# Nanobody mutations against a DNA breaking-rejoining protein

The target is a DNA breaking-rejoining protein from Enterobacteriaceae.

Target sequence: MARPNTYSERKAAVRLIITAAKERGRITTRQAAEILGLHLNTVEKYFRDAERSGEVIRHGKCGLFRDYRATIDFDMERFSRQYGKGK

Starting nanobody sequence: QLQLVESGGGLVQPGGSLRLSCEASGFPVSNYDMYWYRQAPGKQRELVAFITTDGSTSYADSVKGRFTISRDNAKNTVYLQMNSLRPEDTAIYYCVTYATLGPLGGLYWGKGTPVTVSS

Backbone model:
Amino acid sequence: MARPNTYSERKAAVRLIITAAKERGRITTRQAAEILGLHLNTVEKYFRDAERSGEVIRHGKCGLFRDYRATIDFDMERFSRQYGKGK
Amino acid sequence: QLQLVESGGGLVQPGGSLRLSCEASGFPVSNYDMYWYRQAPGKQRELVAFITTDGSTSYADSVKGRFTISRDNAKNTVYLQMNSLRPEDTAIYYCVTYATLGPLGGLYWGKGTPVTVSS
């Protein structure tokens, strides 16, 4: 059985999530769960910690983003793909 | 292209000291949070210590006060100074970082350096 995460292990995971969001521009709870080998419920808690750090931005259900600019780029890409596909 | 190579492990008596090194290639260690993990036979990996890009450090309770993580940016190397070693510190020690989320996204592990603390 896996032991519970310690406080320091939680801090490390939150730092890894922040790093992933910054490097990629965006990370979802599913992606972080796969990368860290954690349950989604645990990752959801850690995403709240990452958001509270002020280093990354949570954008609805779309994940954690590097910054506000990254959320805009994401939304612009979604609009472009949606309209291109419809036409 | 990202590589992490650990060295400095070995056999040491209880109470002894070792200094582990992690030399990084393909990225500057100053730009990434750097982590030491260890894994004893038959056990899950556990965090030992990490150092952030701004130089802040964090330690597992089991090693606090005995181990020190540090970074030498000129040598692109991260160190783990291990003092007052105990048999329960016996493990393979891994240097770890998170790389870009491109095709390789996720944690990058070195190949590890074994440490045995035994009489």

All structures here are computed, so every effect on binding is a prediction rather than a measurement.

## CDR3 and CDR1 against the helical surface

What happens with methionine in place of Tyr98 and glutamate in place of Leu101, both in the binder's CDR3 (numbering each chain sequentially)?

The variant ranks worse than the starting design, which remains the template, the best design so far and the base for further mutations. Tyr98 lies against target Thr19, Ala20 and Ile35, while Leu101 has no lasting contact. The variant cannot be placed reliably on the target. Loss of the aromatic ring is a plausible cause, but the two mutations are not tested apart.

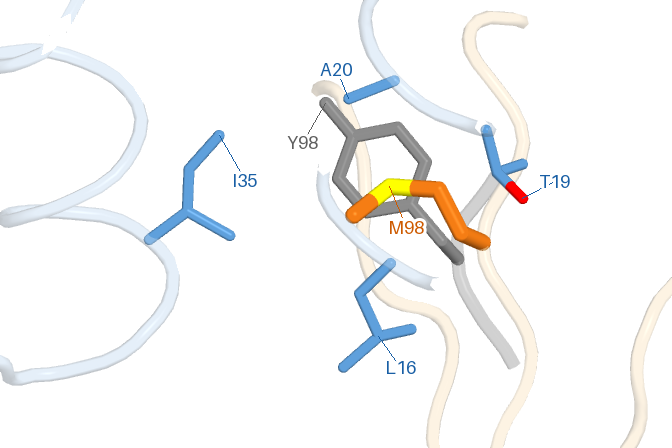
Methionine in place of Tyr98, with the old side chain gray, the new one orange, and target Leu16, Thr19, Ala20 and Ile35 blue. Each close-up shows one of several predicted models, with close polar atoms joined by dashes; the text goes by what most predictions agree on, which may be fewer bonds.

How does the binder fare with glutamine in place of Asp33, in CDR1?

Predicted binding is reduced. Asp33 forms a salt bridge with target Arg15, and with glutamine the model finds no dependable binding arrangement. An amide can make hydrogen bonds but carries no negative charge, which probably makes it a poorer partner for arginine.

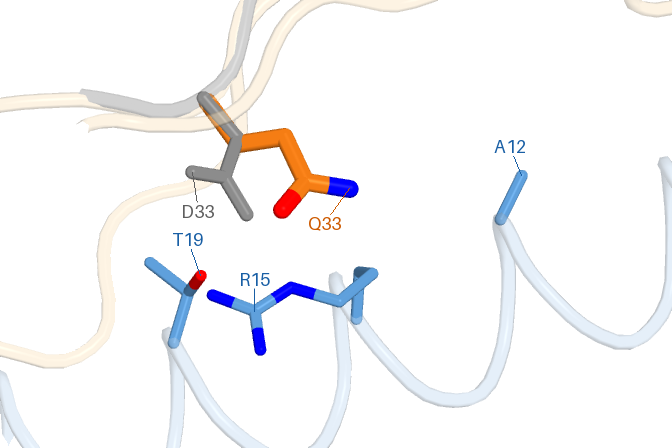
Glutamine in place of Asp33, overlaid on the template's pose near target Ala12, Arg15 and Thr19.

What does isoleucine in place of Tyr35 do, further along the binder's CDR1?

It comes out behind in the prediction. The tyrosine covers target Ala12 and Leu16, a nonpolar patch spanning a helical turn, and the variant's position is uncertain. Isoleucine is hydrophobic too, but its short, branched shape may not fill the space of a broad ring.

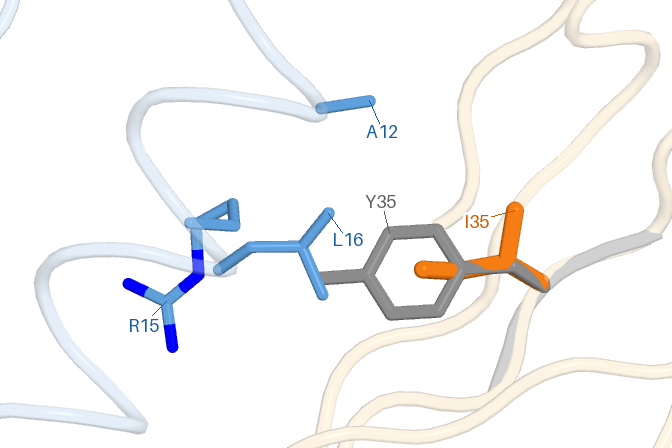
Isoleucine in place of Tyr35, laid onto the template's pose beside target Ala12, Arg15 and Leu16.

What is the effect of aspartate in place of Tyr98 in the binder?

This variant is expected to be a weaker binder. The ring that rests on target Thr19, Ala20 and Ile35 is gone, and no convincing complex emerges. A small carboxylate is costly to remove from water and would likely find little compensation on this largely nonpolar surface.

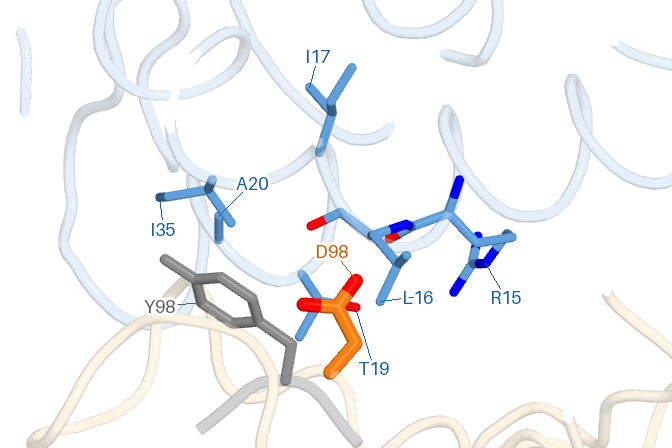
Aspartate in place of Tyr98, superimposed on the template's pose among target residues including Thr19, Ala20 and Ile35.

## The later part of CDR3

How does threonine in place of Leu104, in the binder's CDR3, compare?

It ranks better and becomes the template. Neither leucine nor threonine keeps a steady contact with the target here, but binder Tyr98 gains a hydrogen bond to target Arg24. The benefit may be indirect, with a smaller, more polar residue letting the loop settle differently.

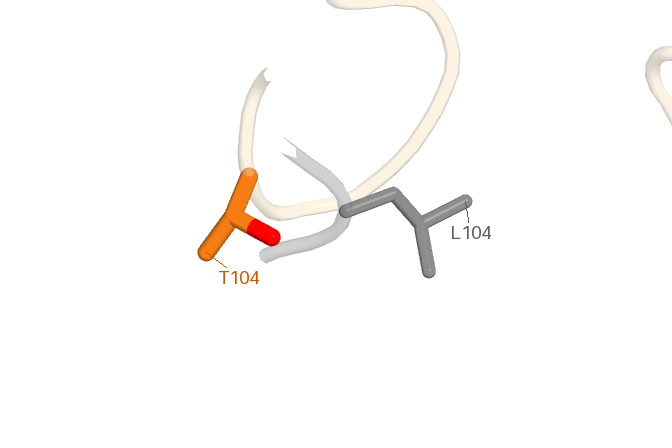
Threonine in place of Leu104, with no target residue near enough to draw.

With Thr104 carried forward, what follows from isoleucine in place of Leu107 in the same loop?

Predicted binding is sharply reduced. Leu107 nestles against target Leu16 and Ile35, whereas the isoleucine variant has no well-defined position. The two side chains are isomers, so shape is the likely issue: isoleucine branches closer to the backbone, which can alter both packing and loop conformation.

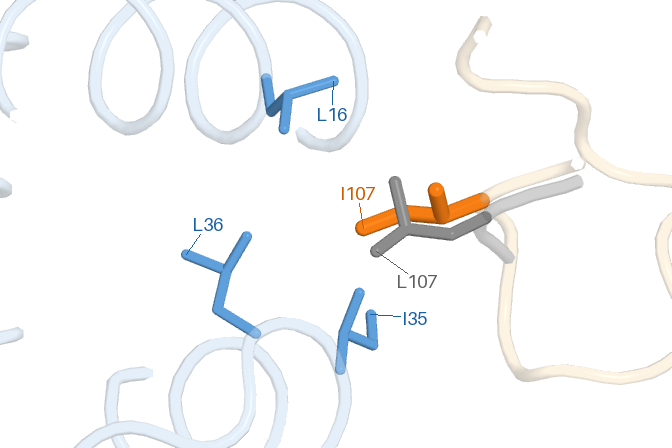
Isoleucine in place of Leu107, near target Leu16, Ile35 and Leu36.

And what of aspartate in place of Leu107 in the binder?

It comes out far behind the template in the prediction. No reliable arrangement replaces the leucine's packing against target Leu16 and Ile35. Aspartate branches at the same point as leucine but brings a charge to a greasy patch. Together, these variants suggest that the position needs both the shape and the hydrophobicity of leucine.

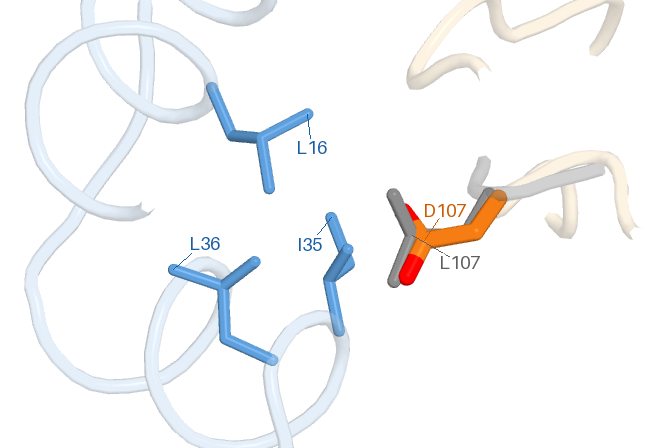
Aspartate in place of Leu107, overlaid on the template's pose by target Leu16, Ile35 and Leu36.

## Around target Arg15

What happens when the binder has glutamate in place of Asp33 and, in CDR2, leucine in place of Phe50?

The pair is predicted to destabilize the complex greatly. In the template, Asp33 pairs with target Arg15, while Phe50 spreads over target Lys11, Ala12 and Arg15. The variant cannot be positioned with confidence. A flat ring suits the long carbon stems of lysine and arginine, but this result cannot show what losing it costs.

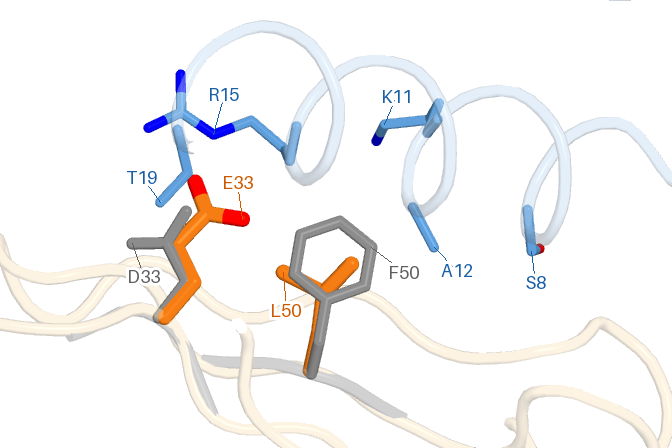
Leucine in place of Phe50 and glutamate in place of Asp33, laid onto the template's pose near target Lys11, Ala12 and Arg15.

How does glutamate in place of Asp33 perform as the binder's only new mutation?

It also ranks far worse, so this mutation suffices for a large drop even with Phe50 intact. The charge is preserved, yet the model offers no trustworthy complex in which to pair it with target Arg15. Glutamate is longer by one methylene group, which suggests that the salt bridge depends on reach as well as charge.

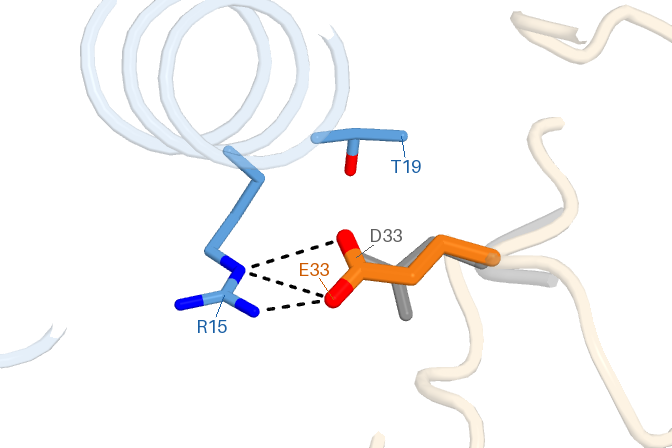
Glutamate in place of Asp33, beside target Arg15 and Thr19.

## The middle of CDR3

What comes of valine in place of Gly105 in the binder's CDR3?

Predicted binding is improved, and Val105 joins Thr104 in the template. Glycine only grazes target Arg24, while valine packs against target Glu23 and Arg24, plausibly along their nonpolar stems. Elsewhere, binder Gln44 loses its contact with target Ala2, and binder Leu47 its backbone hydrogen bond to target Glu9. The added packing, or a loop stiffened by replacing glycine, may outweigh those losses.

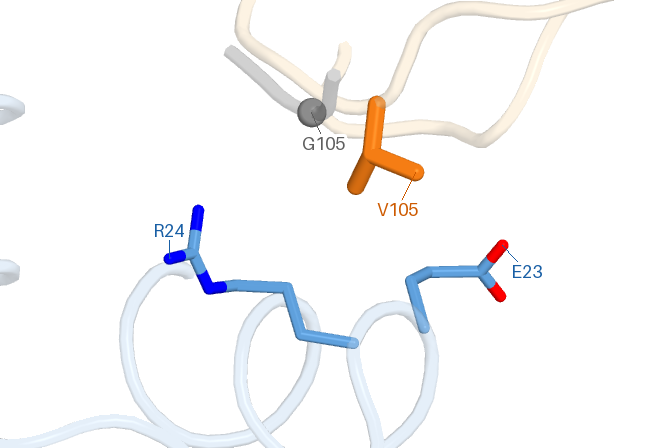
Valine in place of Gly105, next to target Glu23 and Arg24.

Where does aspartate in place of Leu101, in the same binder loop, leave the design?

It leaves it far behind in the prediction. Neither residue has a persistent target contact, but neighboring interactions disappear: binder Tyr32 leaves target Glu23, binder Tyr98 leaves target Ile35, and binder Thr100 loses its backbone hydrogen bond to Glu23. The new charge may be repelled by that glutamate, or the leucine may help support the loop's shape.

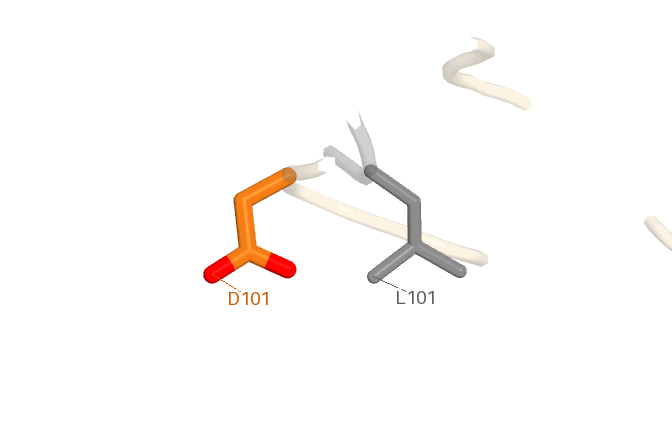
Aspartate in place of Leu101, with no target residue close enough to show.

## The face formed by the three CDRs

What results from valine in place of Tyr35 in the binder's CDR1, together with asparagine in place of Thr100 in CDR3?

The variant is expected to be a much weaker binder. In the template, Tyr35 covers target Ala12 and Leu16, and Thr100 hydrogen-bonds to target Glu23 through both backbone and side chain. The variant's binding mode is unresolved. Either mutation could be responsible, although valine resembles the isoleucine that fares poorly at position 35.

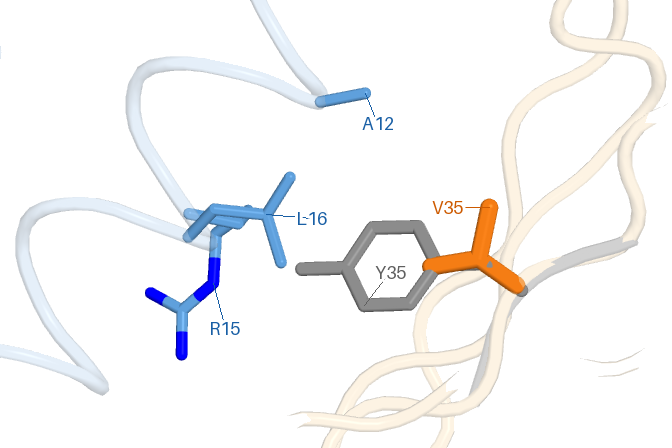
Valine in place of Tyr35, superimposed on the template's pose near target Ala12, Arg15 and Leu16.

How does the binder respond to serine in place of Asp33?

Its predicted binding is greatly reduced. The salt bridge to target Arg15 is no longer possible, and the model settles on no clear alternative. Serine's hydroxyl is neutral and has less reach than aspartate, so being small and polar appears insufficient here.

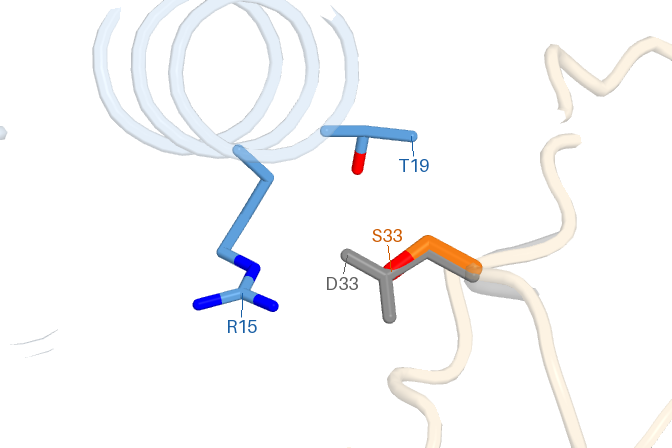
Serine in place of Asp33, overlaid on the template's pose with target Arg15 and Thr19.

What about isoleucine in place of Ser58 in the binder's CDR2, combined with phenylalanine in place of Tyr98?

The combination ranks worse. Ser58 only brushes target Ser8 and Lys11, while Ile58 packs against Ser8. Phe98 keeps the ring's contacts with target Thr19, Ala20 and Ile35 but lacks the contact with target Glu23 that tyrosine makes in this template. An aromatic ring thus seems enough to preserve the main packing. The setback could come from the missing hydroxyl, the bulkier residue at 58, or both.

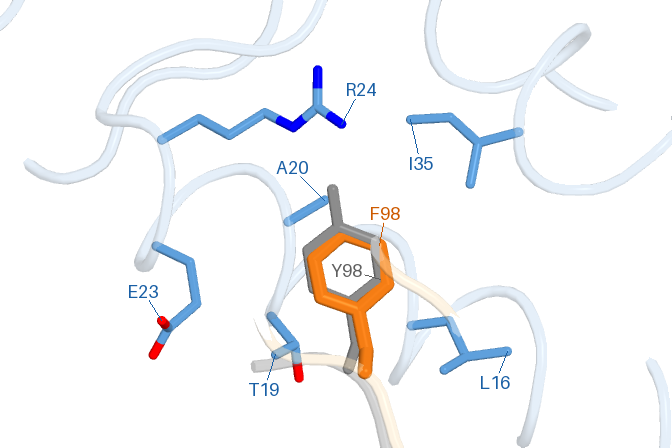
Phenylalanine in place of Tyr98, among target residues including Thr19, Ala20, Glu23 and Ile35.

How does a binder with asparagine in place of Tyr35 and methionine in place of Tyr98 compare?

These mutations are predicted to destabilize the complex severely. They remove one ring from target Ala12 and Leu16 and another from target Thr19, Ala20, Glu23 and Ile35, leaving no credible placement. Neither a small amide nor a flexible thioether offers a broad aromatic face, though their separate effects are unknown.

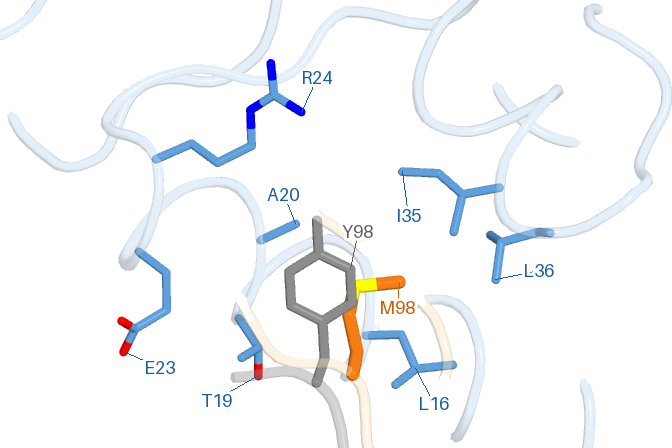
Methionine in place of Tyr98, with nearby target residues including Thr19, Ala20, Glu23 and Ile35.

What does glutamine in place of Asp33 do now that the binder carries Thr104 and Val105?

It ranks far worse than this template. Once again the ion pair with target Arg15 is given up and the binder's position becomes uncertain. The CDR3 mutations apparently do not relieve the need for aspartate in CDR1.

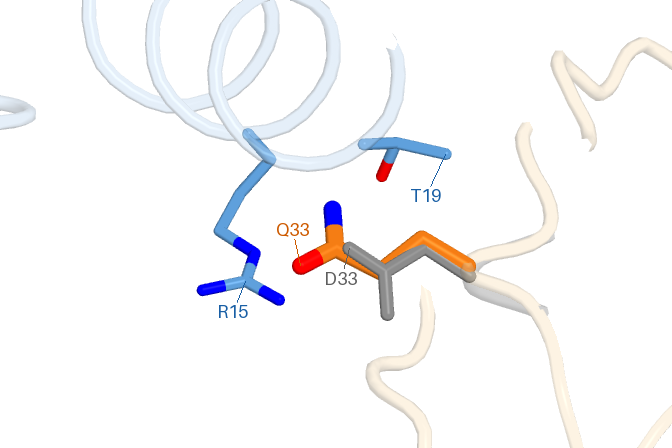
Glutamine in place of Asp33, laid onto the template's pose beside target Arg15 and Thr19.

What is the outcome with tyrosine in place of Thr52, in the binder's CDR2?

It comes out far behind in the prediction. Thr52 makes only glancing contact with target Arg15, and the tyrosine variant yields no dependable complex. A large ring might crowd that arginine where it meets binder Asp33 and Phe50, so a light contact need not mean there is room to fill.

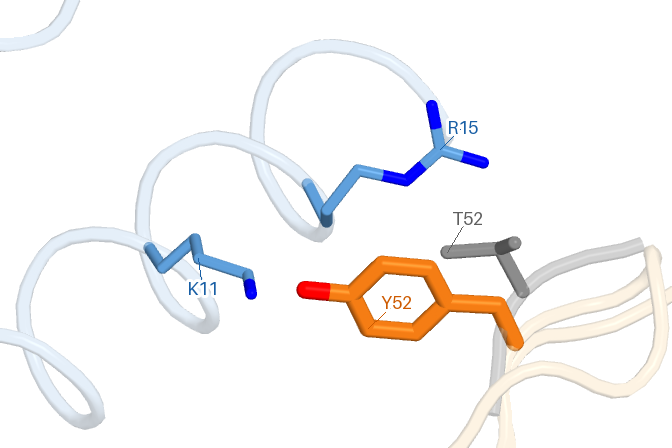
Tyrosine in place of Thr52, near target Lys11 and Arg15.

## CDR3 beside target Glu23 and Arg24

What happens with arginine in place of Thr100 and serine in place of Pro103, both in the binder's CDR3?

The variant is expected to be a stronger binder, and both mutations enter the template. Where Thr100 hydrogen-bonds to target Glu23, Arg100 forms a salt bridge with that glutamate and a hydrogen bond to its backbone, while binder Tyr98 stops touching it. Neither proline nor serine at 103 holds a target contact. The new charge pair is an appealing explanation, but serine could also contribute by freeing the loop, and no variant separates them.

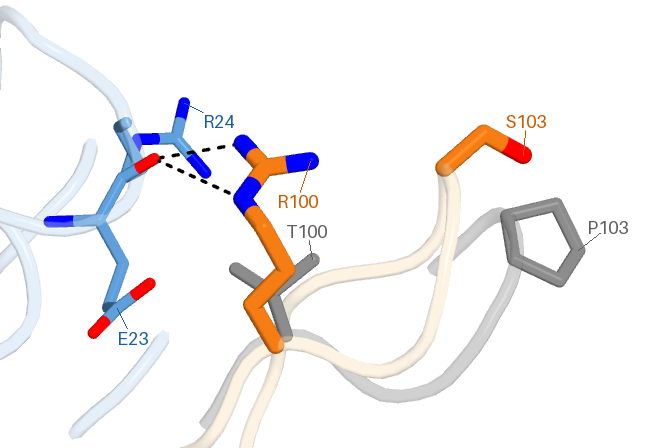
Arginine in place of Thr100 and serine in place of Pro103, with target Glu23 and Arg24.

How does alanine in place of Val105 affect this binder?

Predicted binding is essentially unchanged, and the template keeps valine. Alanine still rests against target Glu23 but no longer against target Arg24, and binder Tyr98 regains its contact with Glu23. Valine's extra reach therefore seems dispensable, and its earlier advantage over glycine may come from simply having a small side chain here.

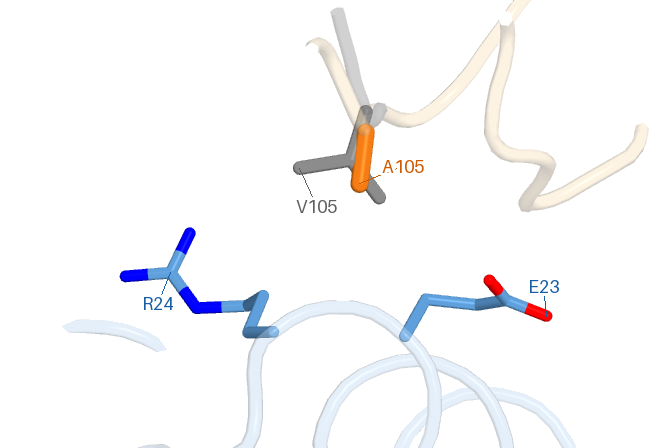
Alanine in place of Val105, beside target Glu23 and Arg24.

## The whole interface

The best design overall has arginine in place of Thr100, serine in place of Pro103, threonine in place of Leu104 and valine in place of Gly105, all in CDR3. It ranks far better than the starting design, and its interface is predicted with moderate confidence.

Final nanobody sequence: QLQLVESGGGLVQPGGSLRLSCEASGFPVSNYDMYWYRQAPGKQRELVAFITTDGSTSYADSVKGRFTISRDNAKNTVYLQMNSLRPEDTAIYYCVTYARLGSTVGLYWGKGTPVTVSS

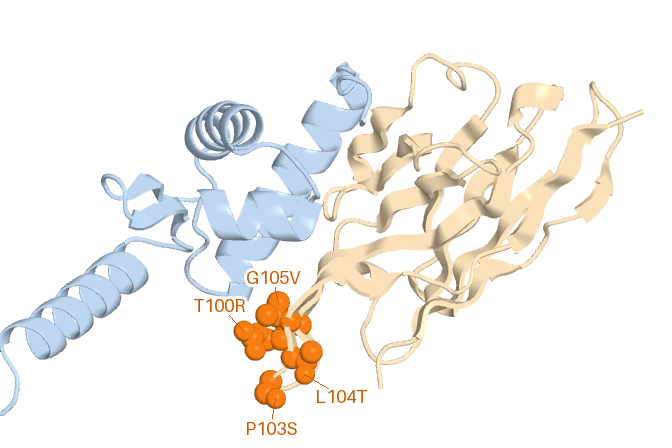
The whole final complex, with the target pale blue, the binder pale orange and the side chains that differ from the start as orange spheres.

The predictions favor a binder that covers the target's nonpolar helical surface with rings and meets the flanking charges with opposite ones. At the center, binder Tyr35 lies on target Ala12 and Leu16, binder Tyr98 on target Thr19, Ala20 and Ile35, and binder Leu107 against target Ile35. Binder Phe50 covers target Lys11, Ala12 and Arg15, although its importance is not tested alone. The best-supported requirement is aspartate at binder position 33, opposite target Arg15, where glutamate, glutamine and serine all rank worse.

Near target Glu23, which binder Tyr32 also touches, the predictions favor a CDR3 with Arg100 and Ser103 together, threonine at 104, and a small nonpolar residue such as valine or alanine at 105. The framework contributes untested contacts in the final model: binder Glu46 pairs with target Arg3, binder Gln44 meets target Ala2 and Arg3, and binder Leu47 lies along target Ser8, Glu9 and Ala12.

The predictions argue against trading the binder's central tyrosines for smaller or charged residues, changing the branching or polarity of Leu107, adding a bulky ring at 52, or placing aspartate at 101, even though that position has no steady target contact of its own.